Designing a nanobody against a TrmB family transcriptional regulator

This site, on a TrmB family transcriptional regulator from Nitrososphaerota, poses a problem of mixed chemistry. Its helices and loops present greasy leucines beside charged lysines, glutamates and aspartates, so a binder has to cover hydrocarbon without leaving nearby polar groups stranded. The binder here is a nanobody, a single antibody domain with three variable loops (CDR1, CDR2 and CDR3) on a supporting framework.

Target sequence: MKLSEITQTLVSEIKLTEIQAKIFLHVVLHGQMNTSKISDELNISLDDATVNCKKLVDLGGFIDMPNDEFEAMHPRFTAVNMYRKLCEREQKEFKKNLEIDNIGVALEVSYDDARTKYNKKM

Starting nanobody: EVQLVESGGGLVQAGGSLRLSCAASGSTLSDGLARWYRQAPGKQRELVASIWSDGYTGYVDSVKGRFTISRDNAENTLYLQMNSLKPEDTAVYYCWDVVFVGGLRQYWGQGTQVTVSS

Predicted complex (target, then binder):
């Protein structure tokens, strides 16, 4: 599953906004980061970065960390968890969704690489 | 096999300009997200600029307004136009791509040296 297809599925199936999908993927691929870096690197205001990161925590995509930092949850759980929470909010039956499962498979390697890189950097 | 080859680095005086190129093979740069990173001597590698498949771009604050990331889909080449160069821009610049190969994998070029003299 290509990154562009993952972005599209996050928007269409999980109902993230386009910027929420970019923030989610940016942190997955880069590792834990603060809202200031997210703001700069995605060309959005600090307020928008903060609001959307906190929203991603509520949606089940991010972990809120000390010092205005955010980390993505492990992608094997995150996409399915966000989809489950969406189904609950919309009172839809939660069923297996292959596209959602494929997001986790596709992102797993990059997620592990990004966490190792970020931790070594810090 | 995915390969990224940077070129266009060199020595330039402060206030000057350079254009870096990254030729990709074994991947399509337009498929998701491509980036430039840099690493100054004794420092950690840092993100400089990103370009998404839809053309959305982002920059680290220190280069905003001076650097422009772009992509030529026909040539499968990523560019970094670097204007108003400062000595603190001195670093090895790396091309970065993420490609689906049985999972999303990150690839790095070998790097190109940029040296800005005062």
């Amino acid at each position: 599953m290509k990154l562009s297809e993952i972005t599209q599925t996050l928007v269409s199936e999980i109902k993230l906004t386009e910027i929420q999908a970019k923030i989610f993927l940016h942190v997955v691929l880069h590792g834990q980061m603060n809202t200031s870096k997210i703001s700069d690197e995605l060309n959005i205001s600090l307020d928008d970065a903060t609001v959307n990161c906190k929203k991603l925590v509520d949606l089940g995509g991010f972990i809120d960390m000390p010092n205005d930092e955010f980390e993505a949850m492990h992608p094997r759980f995150t996409a399915v968890n966000m989809y489950r929470k969406l189904c609950e909010r919309e009172q839809k039956e939660f069923k297996k969704n292959l596209e959602i499962d494929n997001i986790g498979v596709a992102l797993e390697v990059s997620y592990d690489d990004a966490r190792t890189k970020y931790n070594k950097k810090m | 096999e995915v390969q990224l080859v940077e070129s266009g680095g060199g020595l330039v005086q402060a206030g000057g300009s350079l254009r870096l190129s990254c030729a990709a093979s074994g991947s399509t740069l337009s498929d998701g997200l491509a980036r430039w990173y840099r690493q100054a001597p004794g420092k950690q590698r840092e993100l400089v600029a990103s370009i998404w498949s839809d053309g959305y771009t982002g920059y680290v604050d220190s280069v905003k307004g001076r650097f422009t990331i772009s992509r030529d889909n026909a040539e499968n080449t990523l560019y970094l136009q670097m204007n108003s160069l400062k000595p603190e821009d001195t670093a090895v610049y790396y091309c970065w791509d993420v490609v689906f190969v049985g999972g999303l994998r990150q690839y790095w070029g070998q790097g190109t040296q940029v040296t800005v003299s005062s």

All structures and binding outcomes here come from computation, and none is measured. Residues are numbered sequentially along each chain, not by an antibody convention. Each trial mutates the running best, initially the starting nanobody, and is compared with it.

Trial 1. Leu33Ile in CDR1 is paired with Leu104Val in CDR3. Leu33 only grazes the target's Leu3 and Leu29, while Leu104 rests on target Leu3, Ile6 and Ala106 and hydrogen-bonds through its backbone to Ala106 and Ser110. The pair yields a far looser predicted binder and is discarded. No reliable binding pose emerges. Both replacements branch closer to the backbone than leucine and may fit poorly, but their effects cannot be separated.

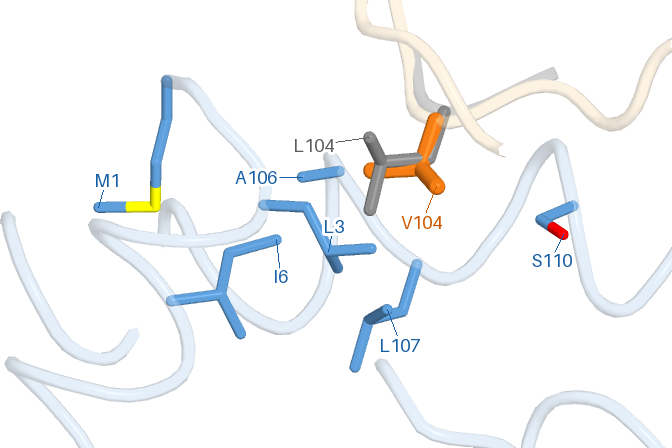
Leu104Val near target Leu3, Ile6 and Ala106, with the old side chain gray, the new one orange and target residues blue. Throughout, dashed lines are the polar contacts of just the one model drawn; the text counts only contacts that most of the models share.

Trial 2. Trp52Tyr and Tyr56Gln alter two CDR2 aromatics. Trp52 lies against the target's Lys22, Leu25 and Leu42; Tyr56 shares Lys22 and Leu42 and hydrogen-bonds to the backbone of target Leu42 and Asn43. What these mutations do is sharply reduce predicted binding, so neither is kept. The complex cannot be placed with confidence. Shrinking one ring and removing the other plausibly uncovers the leucines and the hydrocarbon stem of the lysine.

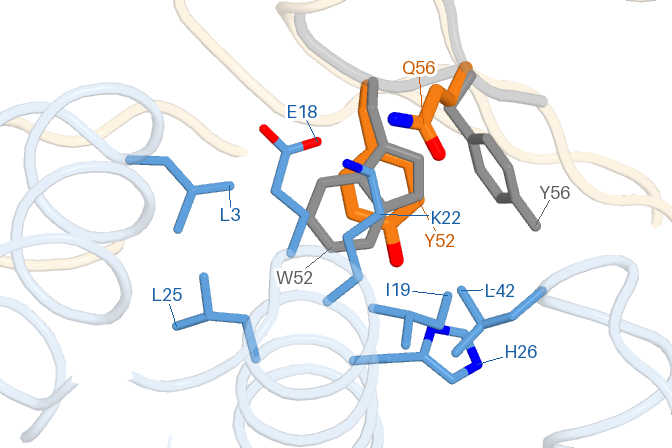
Trp52Tyr and Tyr56Gln, laid onto the earlier pose, near target Lys22, Leu25 and Leu42.

Trial 3. Leu33Trp enlarges the binder residue that lightly brushes target Leu3 and Leu29. In this variant, the modelled hold on the target is much weaker, and leucine stays. There is no trustworthy pose to inspect, but the bulky indole ring may simply not fit. A light contact need not mean there is room to fill.

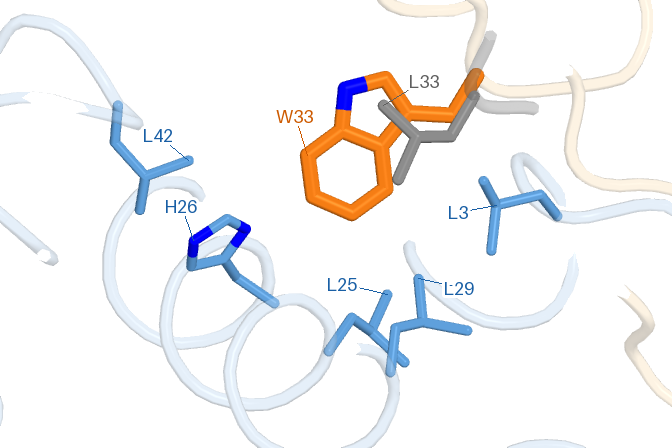
Leu33Trp among target Leu3, Leu25 and Leu29.

Trial 4. Asp31Lys and Arg35Phe both fall in CDR1. Asp31 forms a salt bridge, a pairing of opposite charges, with the target's Lys2, and Arg35 hydrogen-bonds to target His26. The thing to know about this pair is that it greatly weakens the computed interaction, and it is dropped. The pose is uncertain. Lysine would face a like charge and phenylalanine cannot replace arginine's hydrogen bond, so either could contribute.

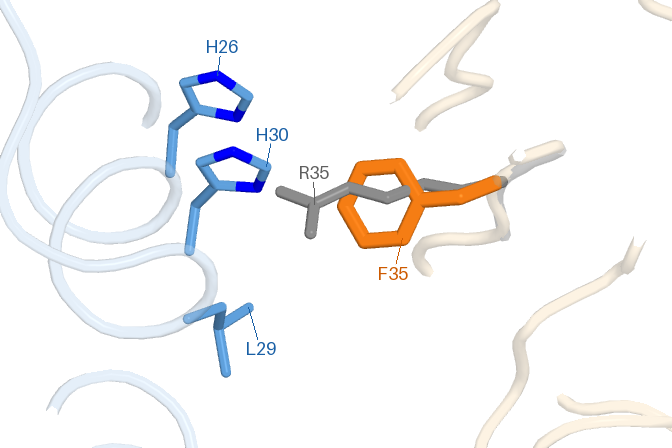
Arg35Phe, laid onto the earlier pose, near target His26, Leu29 and His30.

Trial 5. Tyr56Glu comes with Gln106Lys in CDR3. Tyr56 covers target Lys22 and Leu42 and bonds to the nearby backbone, while Gln106 hydrogen-bonds to the backbone of target Leu29. Per the model, the pair probably lowers affinity a great deal, so the running best stands. No dependable pose results. Glutamate could in principle attract Lys22, but it lacks the ring's packing surface; the lysine's share in the loss is unknown.

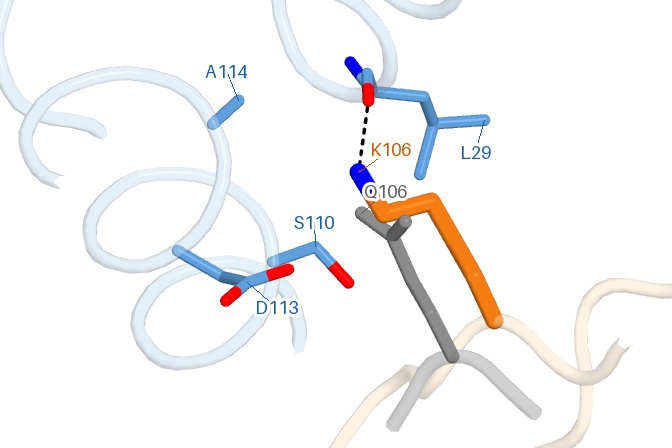
Gln106Lys near target Leu29, Ser110 and Asp113.

Trial 6. Asp31Ser and Leu33Arg replace the binder's charge partner for target Lys2 and its glancing contact with target Leu3 and Leu29. Relative to the running best, they weaken the predicted association and are set aside. The model settles on no clear pose. Serine gives up the salt bridge, and arginine brings charge among leucines, either of which could be costly.

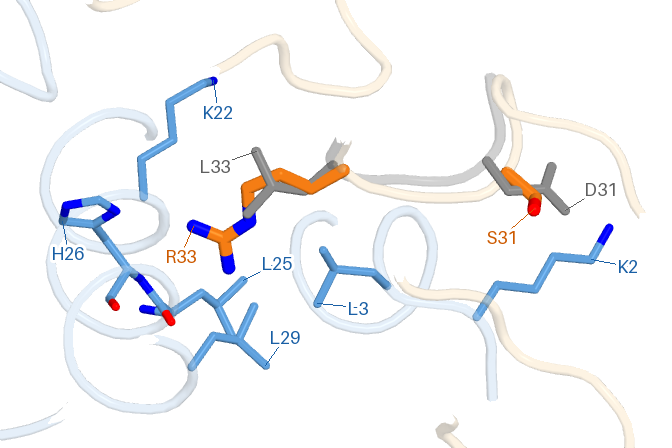
Asp31Ser and Leu33Arg, laid onto the earlier pose, near target Lys2, Leu3 and Leu29.

Trial 7. Asp54Glu lengthens a CDR2 side chain that forms a salt bridge with the target's Lys22 and sits near the like charge of target Glu18. This small change yields a much looser predicted binder, so aspartate remains. Without a credible pose, the contacts offer no explanation. The extra carbon might misalign the bridge or carry the charge toward Glu18; preserving charge is evidently not enough.

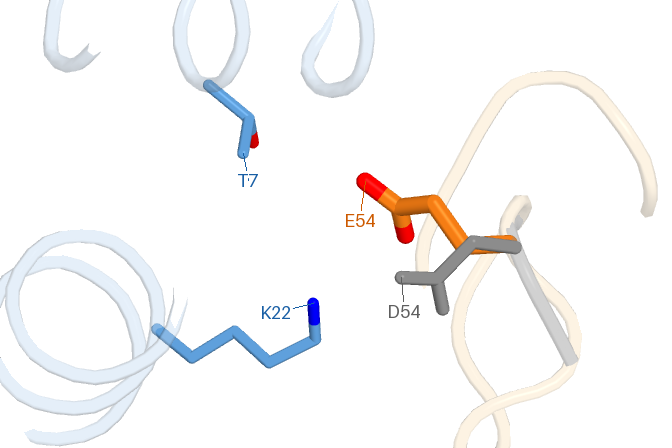
Asp54Glu, laid onto the earlier pose, near target Thr7 and Lys22.

Trial 8. Arg35Ser is combined with Gly103Pro in CDR3. Arg35 hydrogen-bonds to target His26, and Gly103 hardly reaches target Ala106. What the pair does is greatly boost predicted binding, and it becomes the running best. Ser35 has no steady target contact, while Pro103 packs against target Val109. The binder's Val60 and Asp61 gain contacts with target Asp40, though its Leu104 leaves target Ile6. Proline may add nonpolar contact while stiffening the loop, but neither mutation is tested alone.

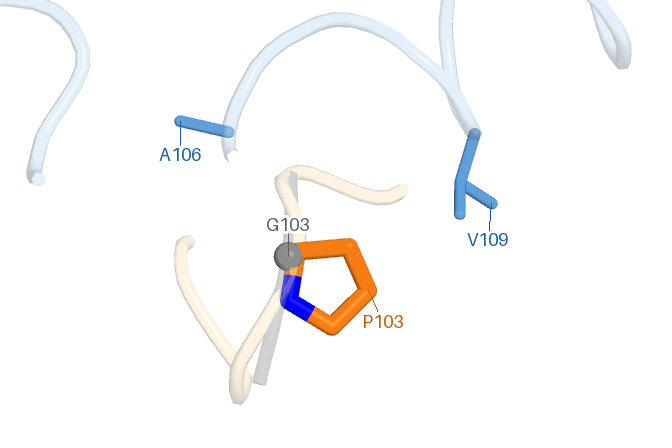
Gly103Pro near target Ala106 and Val109.

Trial 9. Gly58Pro changes a CDR2 residue that skims the target's Glu41, Leu42 and Asn43. In this variant, the modelled hold is stronger, and the mutation is carried forward. Pro58 nestles against Leu42, and the binder's Val60 gains packing on Glu41. Farther away, the binder's Asp31 now bonds to target Ser4 through its side chain instead of its backbone. The likely benefit is a compact nonpolar ring where glycine offered no side chain, perhaps helped by a more rigid backbone.

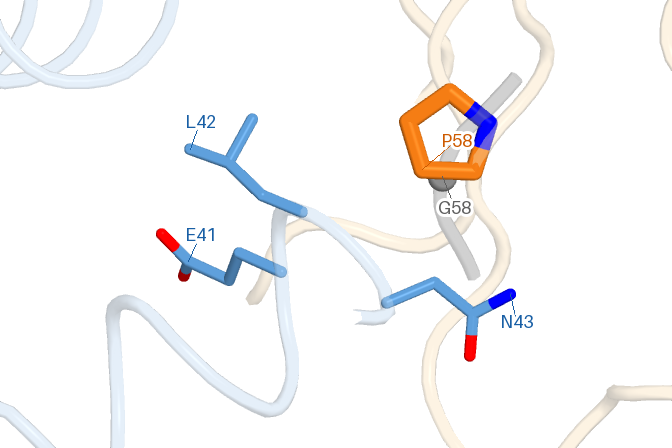
Gly58Pro near target Glu41, Leu42 and Asn43.

Trial 10. Gly32Lys in CDR1 accompanies Ser53Asp in CDR2. Gly32 lies at the fringe of target Leu3 and Ser4, and Ser53 just brushes that same Ser4. The pair markedly weakens the computed interaction and is not kept. Lys32 scarcely meets Leu3, Asp53 packs on Ser4 and bonds to its backbone, and the binder's Phe100 loses contact with target Lys2. The new hydrogen bond may not repay the cost of stripping water from added charges, though the contacts leave the cause open.

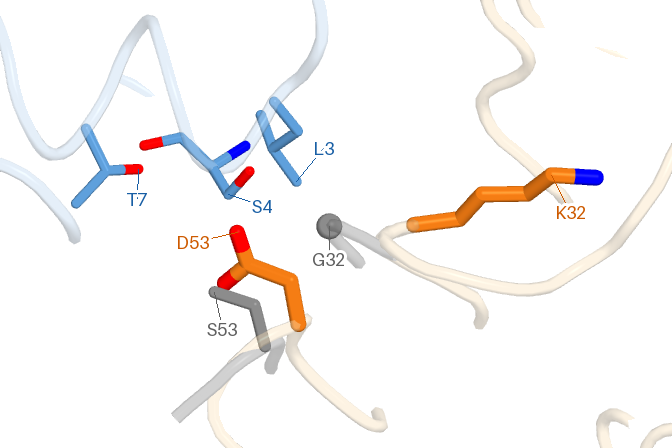
Gly32Lys and Ser53Asp near target Leu3, Ser4 and Thr7.

Trial 11. Leu33Ile and Trp52Tyr are now tried together. In the running best, Leu33 packs on target Leu3, and Trp52 spans target Lys22, Leu25 and Leu42. Per the model, the pair probably lowers affinity, and it is discarded. Ile33 keeps Leu3, but Tyr52 retains only Lys22. The lost cover over Leu25 and Leu42 is a plausible cause, although isoleucine may also matter.

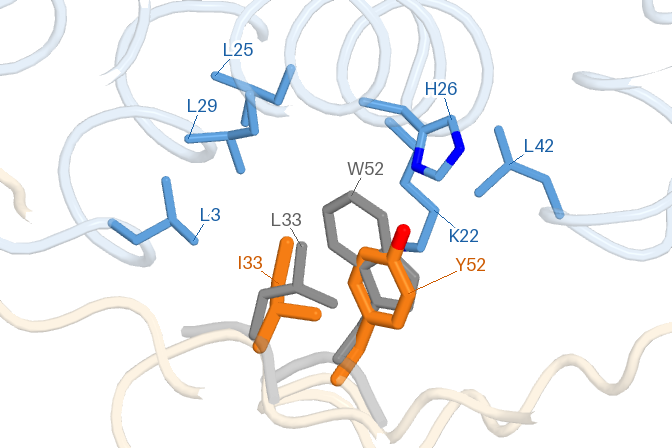
Leu33Ile and Trp52Tyr near target Leu3, Lys22, Leu25 and Leu42.

Trial 12. Trp52Tyr is made alone, at the binder position spanning target Lys22, Leu25 and Leu42. Relative to the running best, it weakens the predicted association, so tryptophan stays. Tyrosine again touches only Lys22, and the binder's Trp96 and Val98 lose their packing on target Leu29. This mutation is thus sufficient for a loss, probably because a single ring cannot span the patch that tryptophan's fused rings cover.

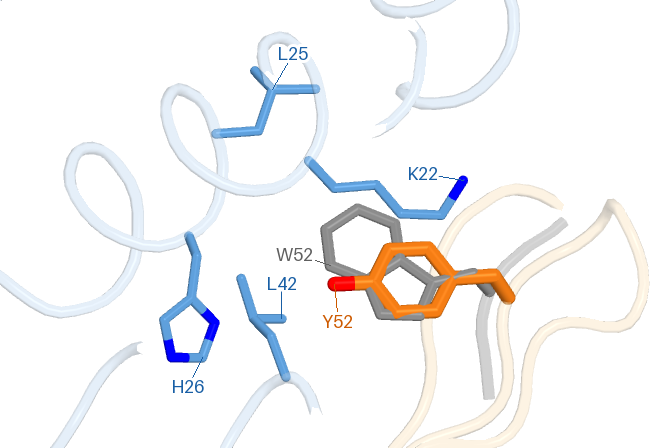
Trp52Tyr near target Lys22, Leu25 and Leu42.

Trial 13. Asp31Glu and Leu33Arg replace a hydrogen-bond partner of target Ser4 and a packing partner of target Leu3. Together they yield a far looser predicted binder and are dropped. No convincing pose is found. Arginine again would put charge against a leucine, but the longer acid could also disturb CDR1, so the cause remains unassigned.

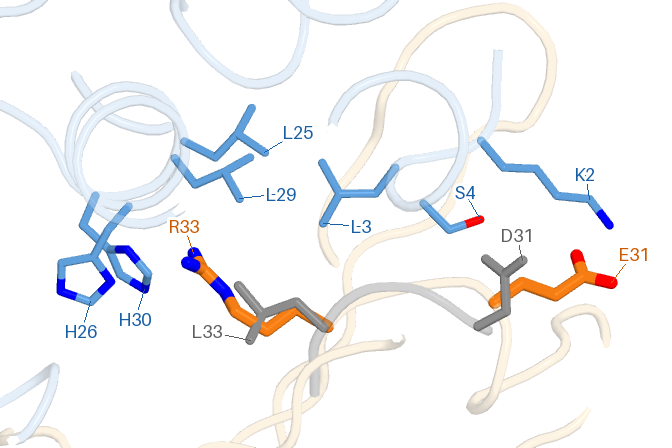
Asp31Glu and Leu33Arg, laid onto the earlier pose, near target Lys2, Leu3 and Ser4.

Trial 14. Tyr56Trp is paired with Leu104Glu. Tyr56 packs on target Lys22 and Leu42 and bonds to the backbone of Leu42 and Asn43; Leu104 lies on target Lys2 and Leu3, with a backbone bond to Ala106. What these changes do is severely reduce predicted binding, and neither is retained. The pose shifts. Trp56 packs on target Ile19, Lys22 and Leu42 without tyrosine's hydrogen bonds, Glu104 makes no lasting contact, and the binder's Trp52 slips off target Leu25 and Leu42. Both the missing hydroxyl and a charge at a greasy spot could be responsible.

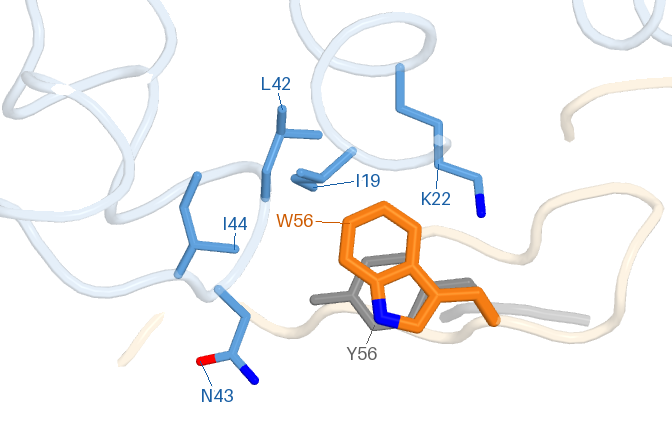
Tyr56Trp near target Ile19, Lys22, Leu42 and Asn43.

Trial 15. Trp52Val and Tyr56Glu replace the binder rings that together cover target Lys22, Leu25 and Leu42. In this variant, the modelled hold is far weaker, and the running best is unchanged. The pose is unresolved. As in trial 2, smaller side chains probably leave too much of this patch bare.

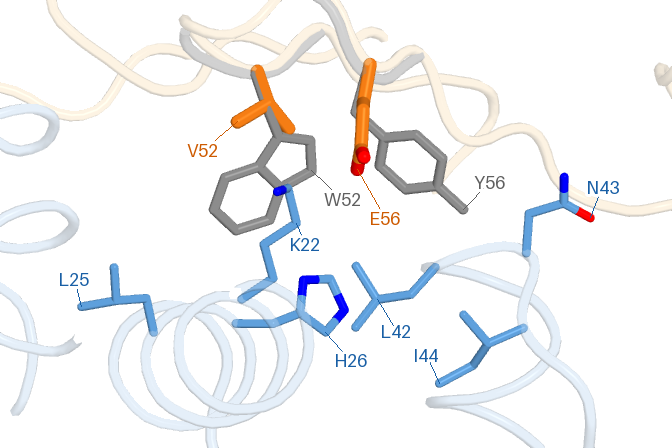
Trp52Val and Tyr56Glu, laid onto the earlier pose, near target Lys22, Leu25 and Leu42.

Trial 16. Ser35Arg restores the original CDR1 residue, alongside Tyr59Ile in CDR2. Ser35 has no consistent target contact, and Tyr59 only skirts target Asp40 and Asn43. The pair strengthens the computed interaction and is carried forward. Arg35 regains its hydrogen bond to target His26, while Ile59 stays peripheral. The binder's Pro58 adds packing on Asn43, although its Tyr37 and Lys64 lose hydrogen bonds to target His30 and Asn43. The restored bond may help, suggesting that trial 8's gain did not depend on serine, but an indirect effect of isoleucine cannot be excluded.

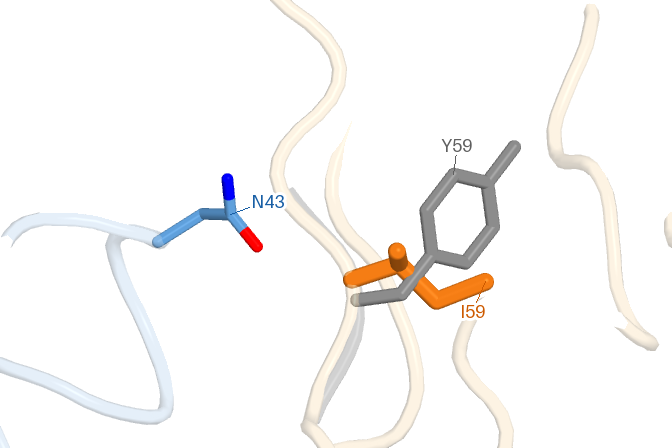
Tyr59Ile near target Asn43.

The overall best is the trial 16 design, which differs from the start by Gly58Pro, Tyr59Ile and Gly103Pro. Its interface is modelled with confidence, and it is predicted to bind far better than the starting nanobody.

Final nanobody: EVQLVESGGGLVQAGGSLRLSCAASGSTLSDGLARWYRQAPGKQRELVASIWSDGYTPIVDSVKGRFTISRDNAENTLYLQMNSLKPEDTAVYYCWDVVFVGPLRQYWGQGTQVTVSS

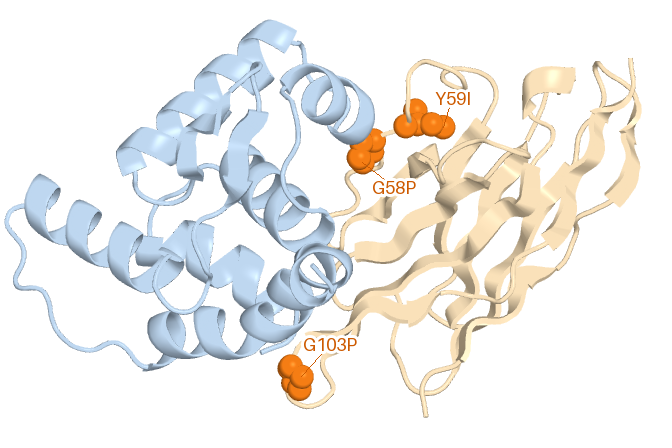
The whole final complex, with the target pale blue, the binder pale orange and side chains that differ from the start as orange spheres.

The predictions favor broad aromatic cover over the target's Lys22, Leu25 and Leu42, with tryptophan at binder position 52 and a tyrosine at 56 that also bonds to the target backbone. They favor a short aspartate at 54 for target Lys22, and proline at 58 against Leu42. Less firmly, because the evidence comes from paired mutations, they favor proline at 103 against target Val109, leucines at 33 and 104 around target Leu3, aspartate at 31 by target Lys2 and Ser4, and arginine at 35 for target His26. They argue against shrinking the aromatics, lengthening the acid at 54, forcing bulk into position 33 and placing new charges beside the target's leucines.